Q: The target is the bacterial large ribosomal subunit protein bL21: MAKNISTMPQFDHYAIFKTGGKQYQALEGKTIAIEKLNAQQGEIVTFDTVLLRKVDNKVEIGQPYLQSTIKAIVVKHDKGPKIVVFKFKRRKKYRKKTGHRQLMTIIRVQSI

The starting design is an antibody Fv, with its heavy chain (HC) and light chain (LC) each numbered sequentially: VH: EVQLVQSGPELKKPGASVKVSCKASGYTFTNYFLNWVRQAPGQGLEWMGWINTDTGRPTYADDFKGRFVFSLDTSVSTAYLQISSLKAEDTAVYYCERWSYLSNWGQGTLVTVSS VL: DIQVTQSPSSLSASVGDRVTITCITSTDAIGLLNWYQQKPGKVPKLLISGADSLQPGVPSRFSGSGSGTDFTLTISSLQPEDVATYYCLQLDDALETFGQGTKVEIK

Computed backbone of the complex, before any changes:
């Protein structure tokens, strides 16, 4: 009998890759936000720094990287959540508010 | 120019099967998922699922697990939707769509199921 | 599981009116919600991707906004050729989910 979670194949099918000094989990069909890339919306991008890949209960671990690649499509470029930073002086007579947003590229994973 | 050309309309009886084709051109077929979308007469759009055109692996929405099968022939850049054990409520227009972010639609295939 | 609730289900407005259609998602869409237009007898057409990115060739009277779970399509000045059913689509839960549609008519 098929489970009602059969729409979540990602539990058994994912990869871990590195880009921009950070690690990300790639699930087929899932959208993730990563460090900004120099790529256009709709462009296919590939990642060859694949650290780990799990497909059909087989786990492959890179030494340091696997030979496989991850393909994804650039969805858009965006700024991350606005972070408000408060600076306080010792006497509370000045409070400076600055907005800061991390530049990001949103991709949708095509293949792992 | 990206094009998705679907097979022609089908008239079927309950219990039969149908296979709708979607032939892609103007881009690298295996670089983009292909969506299947249903629209019953007078109703809204329903996402049926996608097929990974690189691996052949389908993902189905819950309501479309069972009688609906996505498949490919990458040698001719063609995707297929097969519906078995047809029911009257399967009467609809079936669209193929190149992955939503780049959104190119086939012209639709009317499948009519009547006794 | 994932639900996308679109409102209103239909509306009727005069040429030149500002029209607003909303979609509420049951999960955070992280700004990844598309808007489609389907004119009578035609295939759907992507108008706006990623909540706010207007597609090439789409008139500037169309705009999208929103974040989190609340998204809006606006037609700043309704034209006769805008008679259509409009759909939103959420893209960010490993699945895709259409809203129920909003039929827009001219009075």
């Amino acid at each position: 009998m098929a489970k009602n979670i059969s729409t979540m194949p990602q539990f058994d099918h994912y990869a871990i890759f590195k880009t921009g000094g950070k690690q990300y989990q790639a699930l087929e069909g899932k959208t993730i936000a990563i460090e900004k890339l120099n790529a256009q919306q709709g462009e296919i991008v590939t990642f060859d720094t694949v650290l780990l890949r799990k497909v059909d209960n087989k786990v492959e671990i890179g030494q340091p990287y696997l030979q496989s690649t991850i393909k994804a499509i650039v969805v858009k470029h965006d700024k991350g959540p606005k972070i408000v930073v408060f600076k306080f002086k010792r006497r509370k007579k000045y409070r400076k508010k600055t907005g800061h947003r991390q530049l990001m590229t949103i991709i949708r994973v095509q293949s792992i | 120019e990206v094009q998705l050309v679907q097979s022609g309309p089908e008239l079927k009886k309950p219990g039969a099967s149908v296979k709708v084709s979607c032939k892609a051109s103007g881009y690298t077929f295996t670089n983009y998922f292909l969506n299947w979308v249903r629209q019953a007469p007078g109703q809204g759009l329903e996402w049926m699922g996608w097929i990974n055109t690189d691996t052949g692996r389908p993902t189905y929405a819950d309501d479309f697990k069972g009688r609906f099968v996505f498949s490919l022939d990458t040698s001719v850049s063609t995707a297929y939707l097969q519906i078995s054990s047809l029911k009257a409520e399967d009467t609809a227009v079936y669209y193929c769509e190149r992955w939503s972010y780049l959104s190119n639609w086939g012209q639709g295939t009317l499948v009519t199921v009547s006794s | 599981d994932i639900q996308v609730t679109q409102s209103p289900s239909s509306l009727s407005a005069s040429v030149g009116d500002r029209v607003t259609i909303t979609c509420i998602t049951s999960t955070d869409a992280i700004g990844l919600l598309n808007w489609y237009q389907q004119k009578p007898g035609k295939v759907p057409k992507l108008l706006i991707s990623g909540a706010d990115s207007l597609q090439p060739g789409v008139p500037s009277r169309f705009s999208g906004s929103g974040s989190g779970t609340d998204f809006t399509l606006t037609i700043s000045s309704l034209q006769p050729e805008d008679v259509a059913t409009y759909y939103c689509l959420q893209l960010d839960d490993a699945l895709e989910t259409f809203g129920q549609g909003t039929k827009v008519e001219i009075k």

A: All structures and binding outcomes here are computed predictions, not laboratory measurements.

Q: LC D93, in CDR-L3, has no lasting contact with the target. Does LC D93->N hurt binding?

A: No, predicted binding is essentially unchanged. The asparagine rests against target K30, makes a backbone-to-backbone hydrogen bond with it, and also hydrogen bonds to target T31. These bonds may only replace ones made with water. The starting sequence remains the working design.

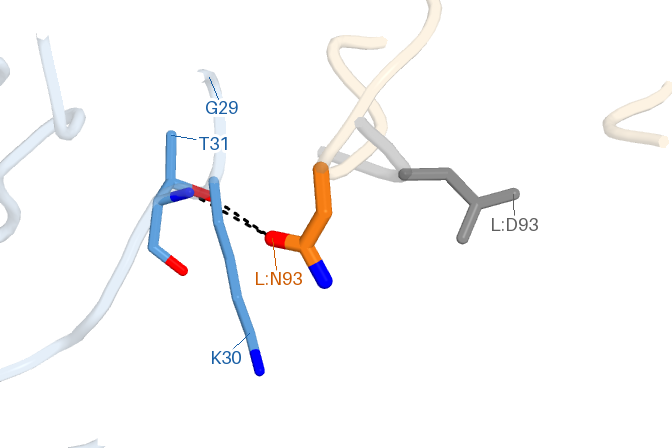
LC D93->N is shown near target G29, K30 and T31, with the old side chain gray, the new one orange and target residues blue. Only one of the repeated predictions is pictured each time, with dashes for its possible hydrogen bonds; the discussion ignores those that don't recur across predictions.

Q: Its neighbour LC A94 just grazes target G29. Does LC A94->L favour binding or disfavour it?

A: Neither, the predictions suggest. Leucine only brushes target E28, so it probably buries too little of its larger hydrophobic surface to matter.

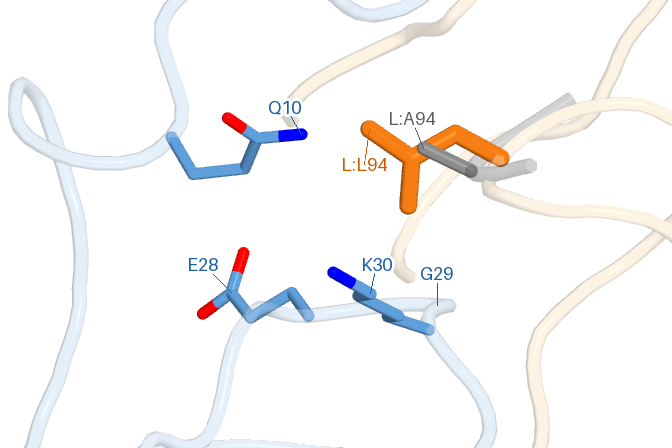
LC A94->L is shown with target Q10, E28, G29 and K30.

Q: HC W99, in CDR-H3, lies against target I73, R108 and Q110. Is binding enhanced in the HC W99->E mutant?

A: Yes, predicted binding is greatly enhanced, and this becomes the working design. Glutamate keeps contact with target I73 and forms a salt bridge with target R108. Elsewhere, the HC Y101 backbone gains a hydrogen bond to target Q41, while LC E96 loses its own salt bridge to R108 and LC L32 leaves target I106. The likely reason for the gain is that a carboxylate here complements the arginine's positive charge better than a bulky neutral ring does.

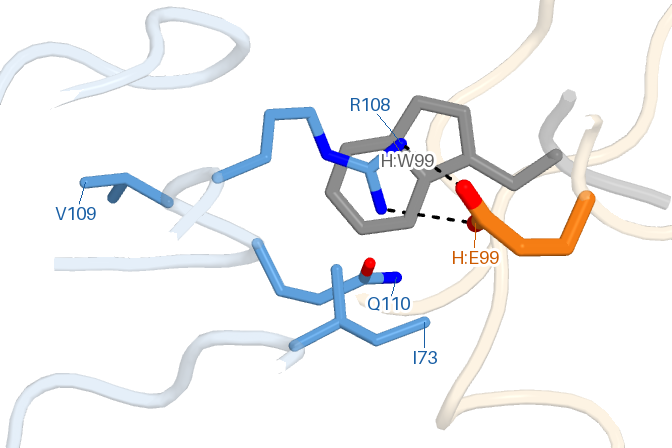
HC W99->E is shown with target I73, R108, V109 and Q110.

Q: LC L95, in CDR-L3, makes no consistent contact with the target. Can LC L95->M be regarded as beneficial for binding?

A: No, it is predicted to be inconsequential. The flexible methionine just reaches target N4, apparently too lightly to add anything.

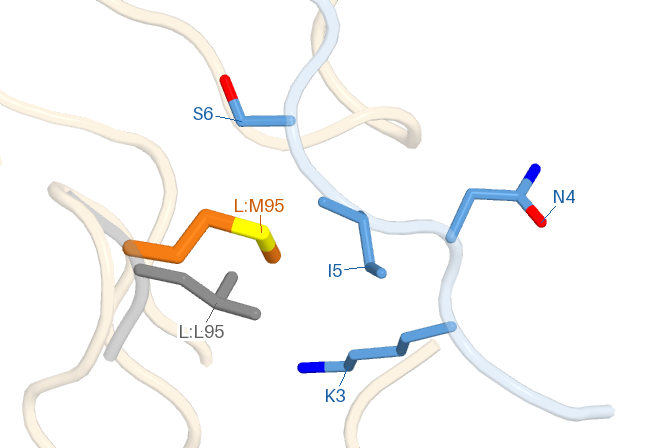
LC L95->M is shown with target K3, N4, I5 and S6.

Q: LC L95->E replaces that same unengaged leucine with an acid. Is binding preserved in this mutant?

A: Yes, modelled binding is essentially preserved. The glutamate finds no stable partner on the target, so its charge probably stays solvated.

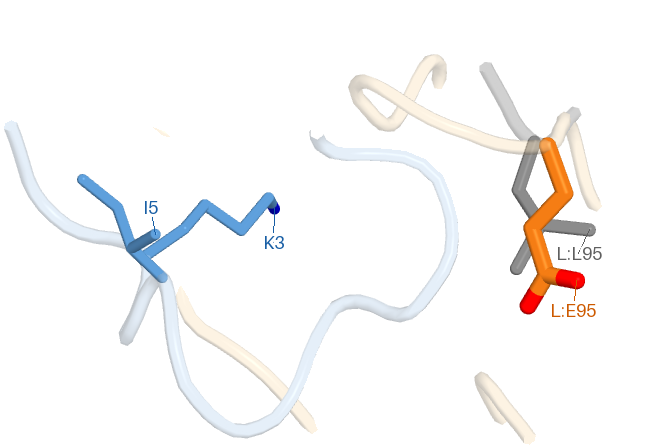
LC L95->E is shown with target K3 and I5.

Q: LC A94 still only skims target G29. Does LC A94->D hurt binding?

A: No, computed binding is about the same. Aspartate skims target G29 much as alanine does. With neither leucine nor aspartate making a difference, this position seems to lie at the tolerant rim of the interface.

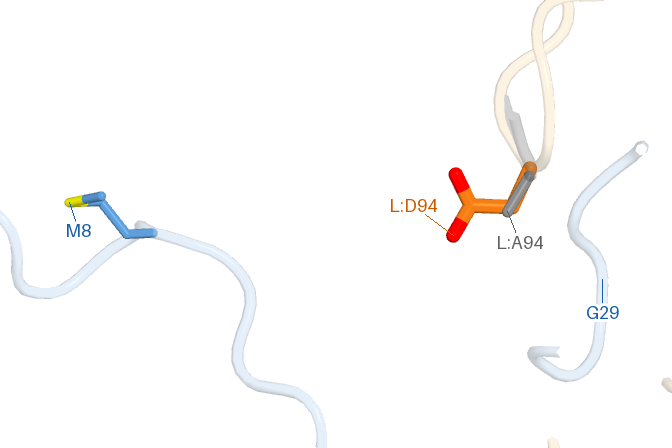
LC A94->D is shown with target M8 and G29.

Q: Back at LC L95, which lacks a regular target partner, does the aromatic mutation LC L95->F favour binding or disfavour it?

A: Neither, it seems from the prediction. The ring does not settle on the target either, although HC T55 comes into contact with target E28. LC position 95 appears too peripheral for its chemistry to count, and the working design keeps leucine.

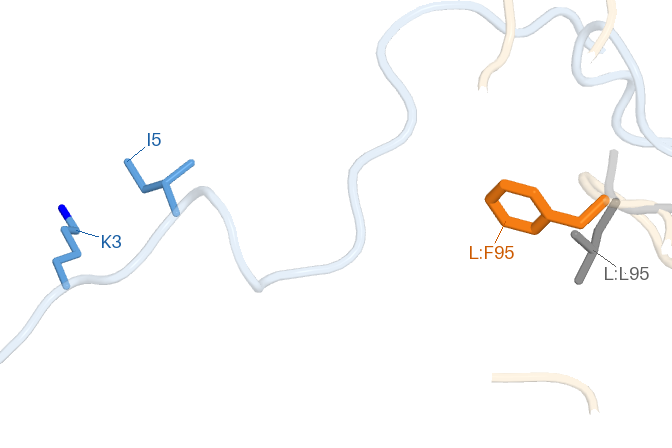
LC L95->F is shown with target K3 and I5.

Q: HC L102, in CDR-H3, makes only glancing contact with target G42. Is binding enhanced by HC L102->F?

A: Yes, it is predicted to be enhanced, and the mutation joins HC E99 in the working design. Phenylalanine lies against target Q41, G42 and I73, and the antibody shifts on the target. HC D54 now touches and hydrogen bonds to target Q110, and the HC N31 backbone bonds to target R108. Hydrogen bonds from HC T30 and N31 to target K71 are lost, as is one from HC Y32 to the target G42 backbone. The broad ring plausibly covers a patch that leucine hardly reaches, though the rearranged bonds may also contribute.

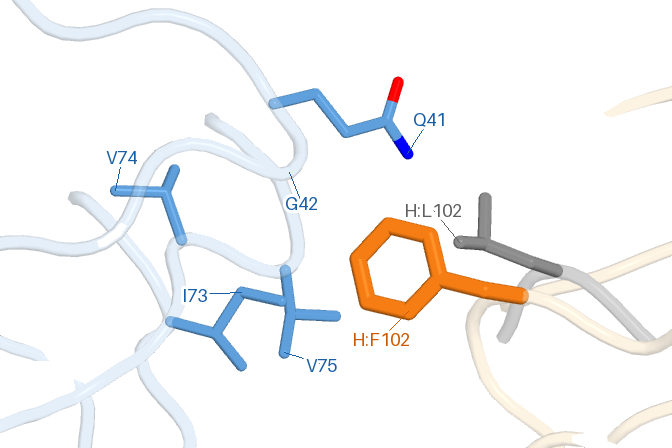
HC L102->F is shown with target Q41, G42 and I73, with the old binder laid onto the new pose.

Q: Next to it, HC Y101 rests on target T31 and V75. Can HC Y101->W be regarded as beneficial for engaging the target?

A: No, its predicted effect is negligible. Tryptophan keeps the contact with target V75 but loses T31. Either aromatic ring seems able to cover the hydrophobic valine, and tyrosine stays.

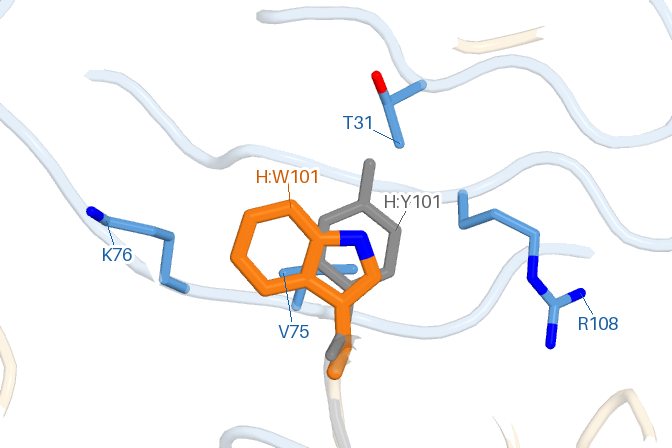
HC Y101->W is shown with target T31, V75, K76 and R108.

Q: HC F33, in CDR-H1, sits against target G29, R108 and Q110. Is binding preserved in the HC F33->R mutant?

A: No, predicted binding is sharply reduced. The new arginine hydrogen bonds to the target G29 backbone and still touches target R108, but that brings two positive charges together. HC N31 and N52 gain hydrogen bonds to target K71 and Q110 respectively, while HC D54 loses its bond to Q110. Losing the ring's close fit is a likely cause, with charge repulsion probably adding to it.

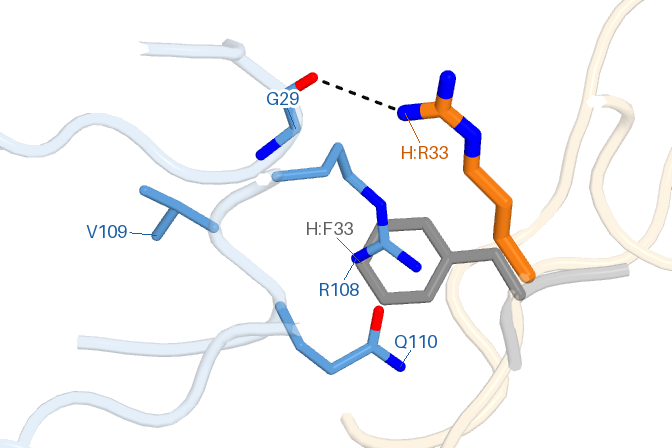
HC F33->R is shown with target G29, R108, V109 and Q110.

Q: HC R57, in CDR-H2, leans on target H13 and E28 and forms a salt bridge with the latter. Does HC R57->T hurt binding?

A: No, binding is expected to stay much the same. Threonine gives up the salt bridge and the histidine contact but hydrogen bonds to target E28, which may be compensation enough. The working design keeps arginine.

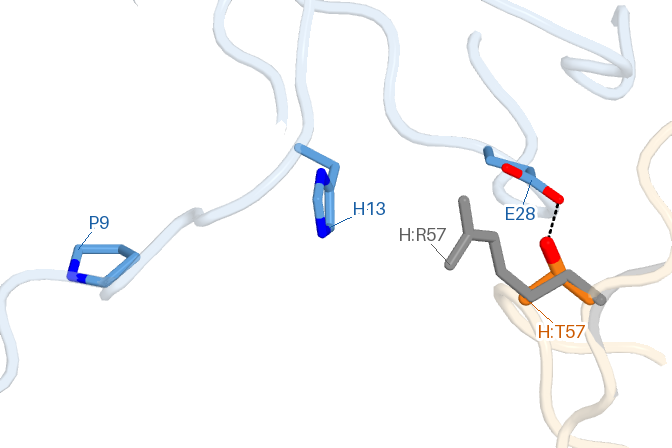
HC R57->T is shown with target P9, H13 and E28.

Q: LC S53, in CDR-L2, has no persistent contact with the target. Does LC S53->K favour binding or disfavour it?

A: Neither, as modelled. The longer, positively charged lysine finds no partner either, presumably because the target is too far away.

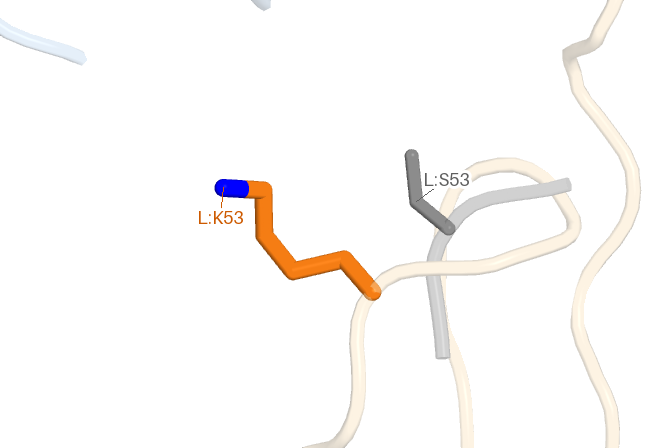
LC S53->K is shown with no target residue close enough to be drawn.

Q: HC N52, in CDR-H2, hydrogen bonds to target E28 and to the backbone of target Q110. Is binding enhanced in the HC N52->S mutant?

A: No, predicted binding is diminished. Serine makes neither bond and only brushes target E28, Q110 and S111. The antibody shifts, losing hydrogen bonds from HC T30 and D54 to target Q110 and from HC N31 to target R108. In exchange, HC N31 bonds to target K71, the HC F33 backbone bonds to target Q110, and HC Y32 meets target I44. Serine is probably too short to bridge two parts of the target as the asparagine amide does.

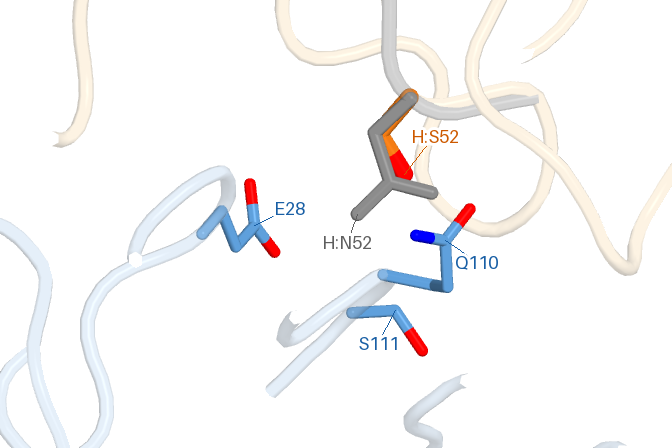
HC N52->S is shown with target E28, Q110 and S111, with the old binder laid onto the new pose.

Q: The working design still has the HC F33 ring against target G29, R108 and Q110. Can HC F33->V be regarded as beneficial?

A: No, it is predicted to be highly detrimental. Valine loses the ring's contacts and offers just a backbone hydrogen bond to target Q110. The antibody moves, trading contacts much as in the HC N52->S mutant, and HC W50 meets target E28. Since valine carries no charge, repulsion cannot explain both mutants at this position. Their likely shared problem is the loss of a broad, flat side chain.

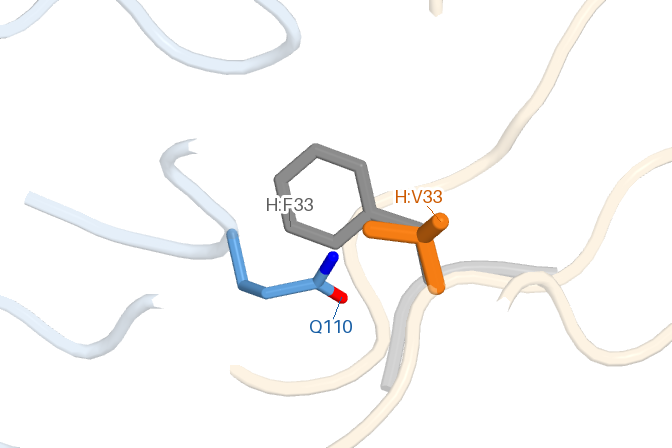
HC F33->V is shown with target Q110, with the old binder laid onto the new pose.

Q: In the current working design, LC D93 has a salt bridge with target K30. Is binding preserved in the LC D93->S mutant?

A: Yes, it is essentially preserved in the prediction. Serine lies against target K30 and hydrogen bonds to the target T31 backbone. As the earlier asparagine also suggests, polar contacts here seem interchangeable, and aspartate stays.

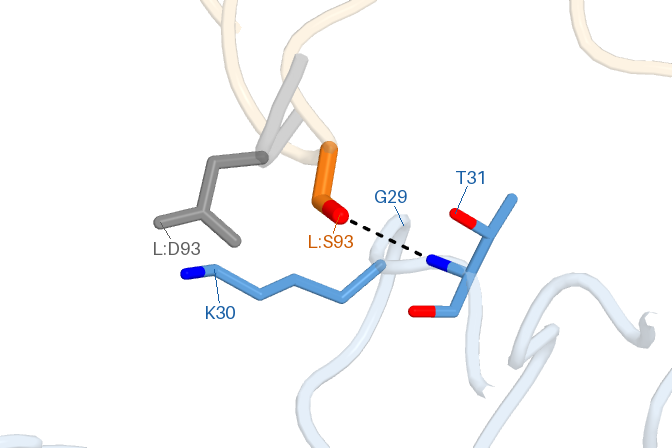
LC D93->S is shown with target G29, K30 and T31.

Q: HC E99 pairs with target R108 in a salt bridge. Does HC E99->Y hurt binding?

A: Yes, it hurts predicted binding badly. The mutant cannot be placed reliably on the target, so its contacts are unknown. Still, both tryptophan and tyrosine fare far worse than glutamate here, which suggests that the site prefers a negative charge, accommodates bulky rings poorly, or both.

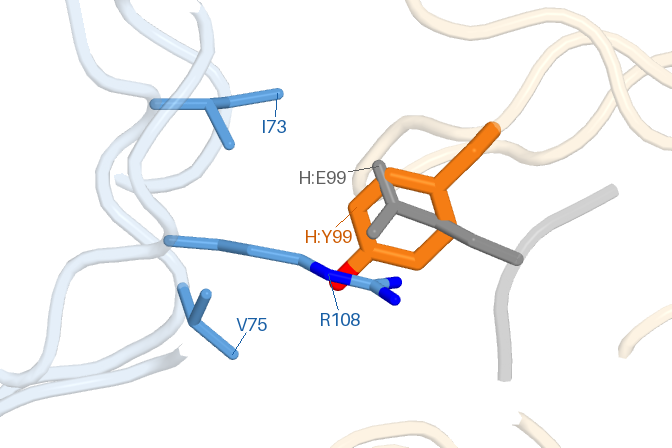
HC E99->Y is shown with target I73, V75 and R108.

Q: HC R57 still touches target H13 and pairs with target E28. Does HC R57->W favour binding or disfavour it?

A: Neither, according to the prediction. Tryptophan only grazes target T7 and E28, with no bond to replace the salt bridge. Taken with the threonine mutant, this suggests that the bridge contributes little and needs no compensation, perhaps because it is exposed to water.

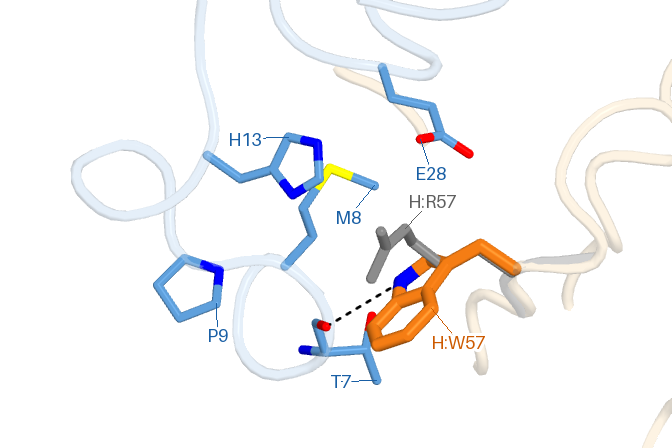
HC R57->W is shown with target T7, M8, P9, H13 and E28.

Q: Which design comes out best overall?

A: The one carrying HC W99->E and HC L102->F. It is predicted to bind far better than the starting design, and its interface is modelled with confidence: VH: EVQLVQSGPELKKPGASVKVSCKASGYTFTNYFLNWVRQAPGQGLEWMGWINTDTGRPTYADDFKGRFVFSLDTSVSTAYLQISSLKAEDTAVYYCERESYFSNWGQGTLVTVSS VL: DIQVTQSPSSLSASVGDRVTITCITSTDAIGLLNWYQQKPGKVPKLLISGADSLQPGVPSRFSGSGSGTDFTLTISSLQPEDVATYYCLQLDDALETFGQGTKVEIK

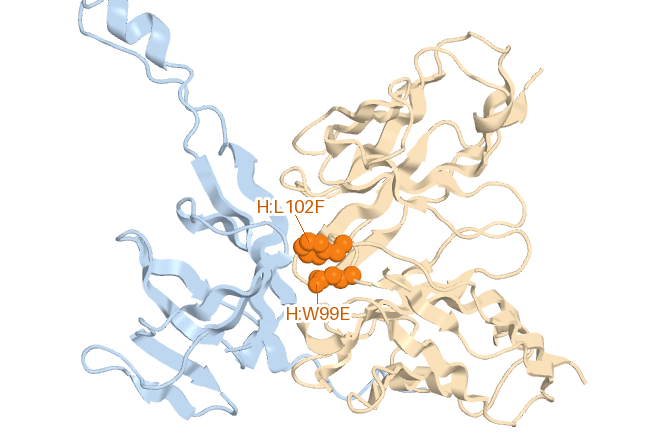
The whole final complex is shown with the target pale blue, the binder pale orange and the side chains that differ from the start as orange spheres.

Q: What does this target want from a binder?

A: The predictions favour an interface carried by the heavy chain and centred on target R108 and Q110. They favour glutamate at HC 99 to pair with that arginine, and a flat phenylalanine ring at HC 33 to cover both residues along with target G29. To either side, they prefer asparagine at HC 52, linking target E28 to the Q110 backbone, and phenylalanine at HC 102, spread over target Q41, G42 and I73.

There is more freedom at HC 57, and HC 101 accepts tyrosine or tryptophan. The mutations at LC 53, 93, 94 and 95 leave predicted binding about the same, even when they add hydrogen bonds.

The changes to avoid, by these predictions, are a bulky aromatic in place of the acid at HC 99, a small or positively charged side chain at HC 33, and a side chain at HC 52 too short to reach its partners.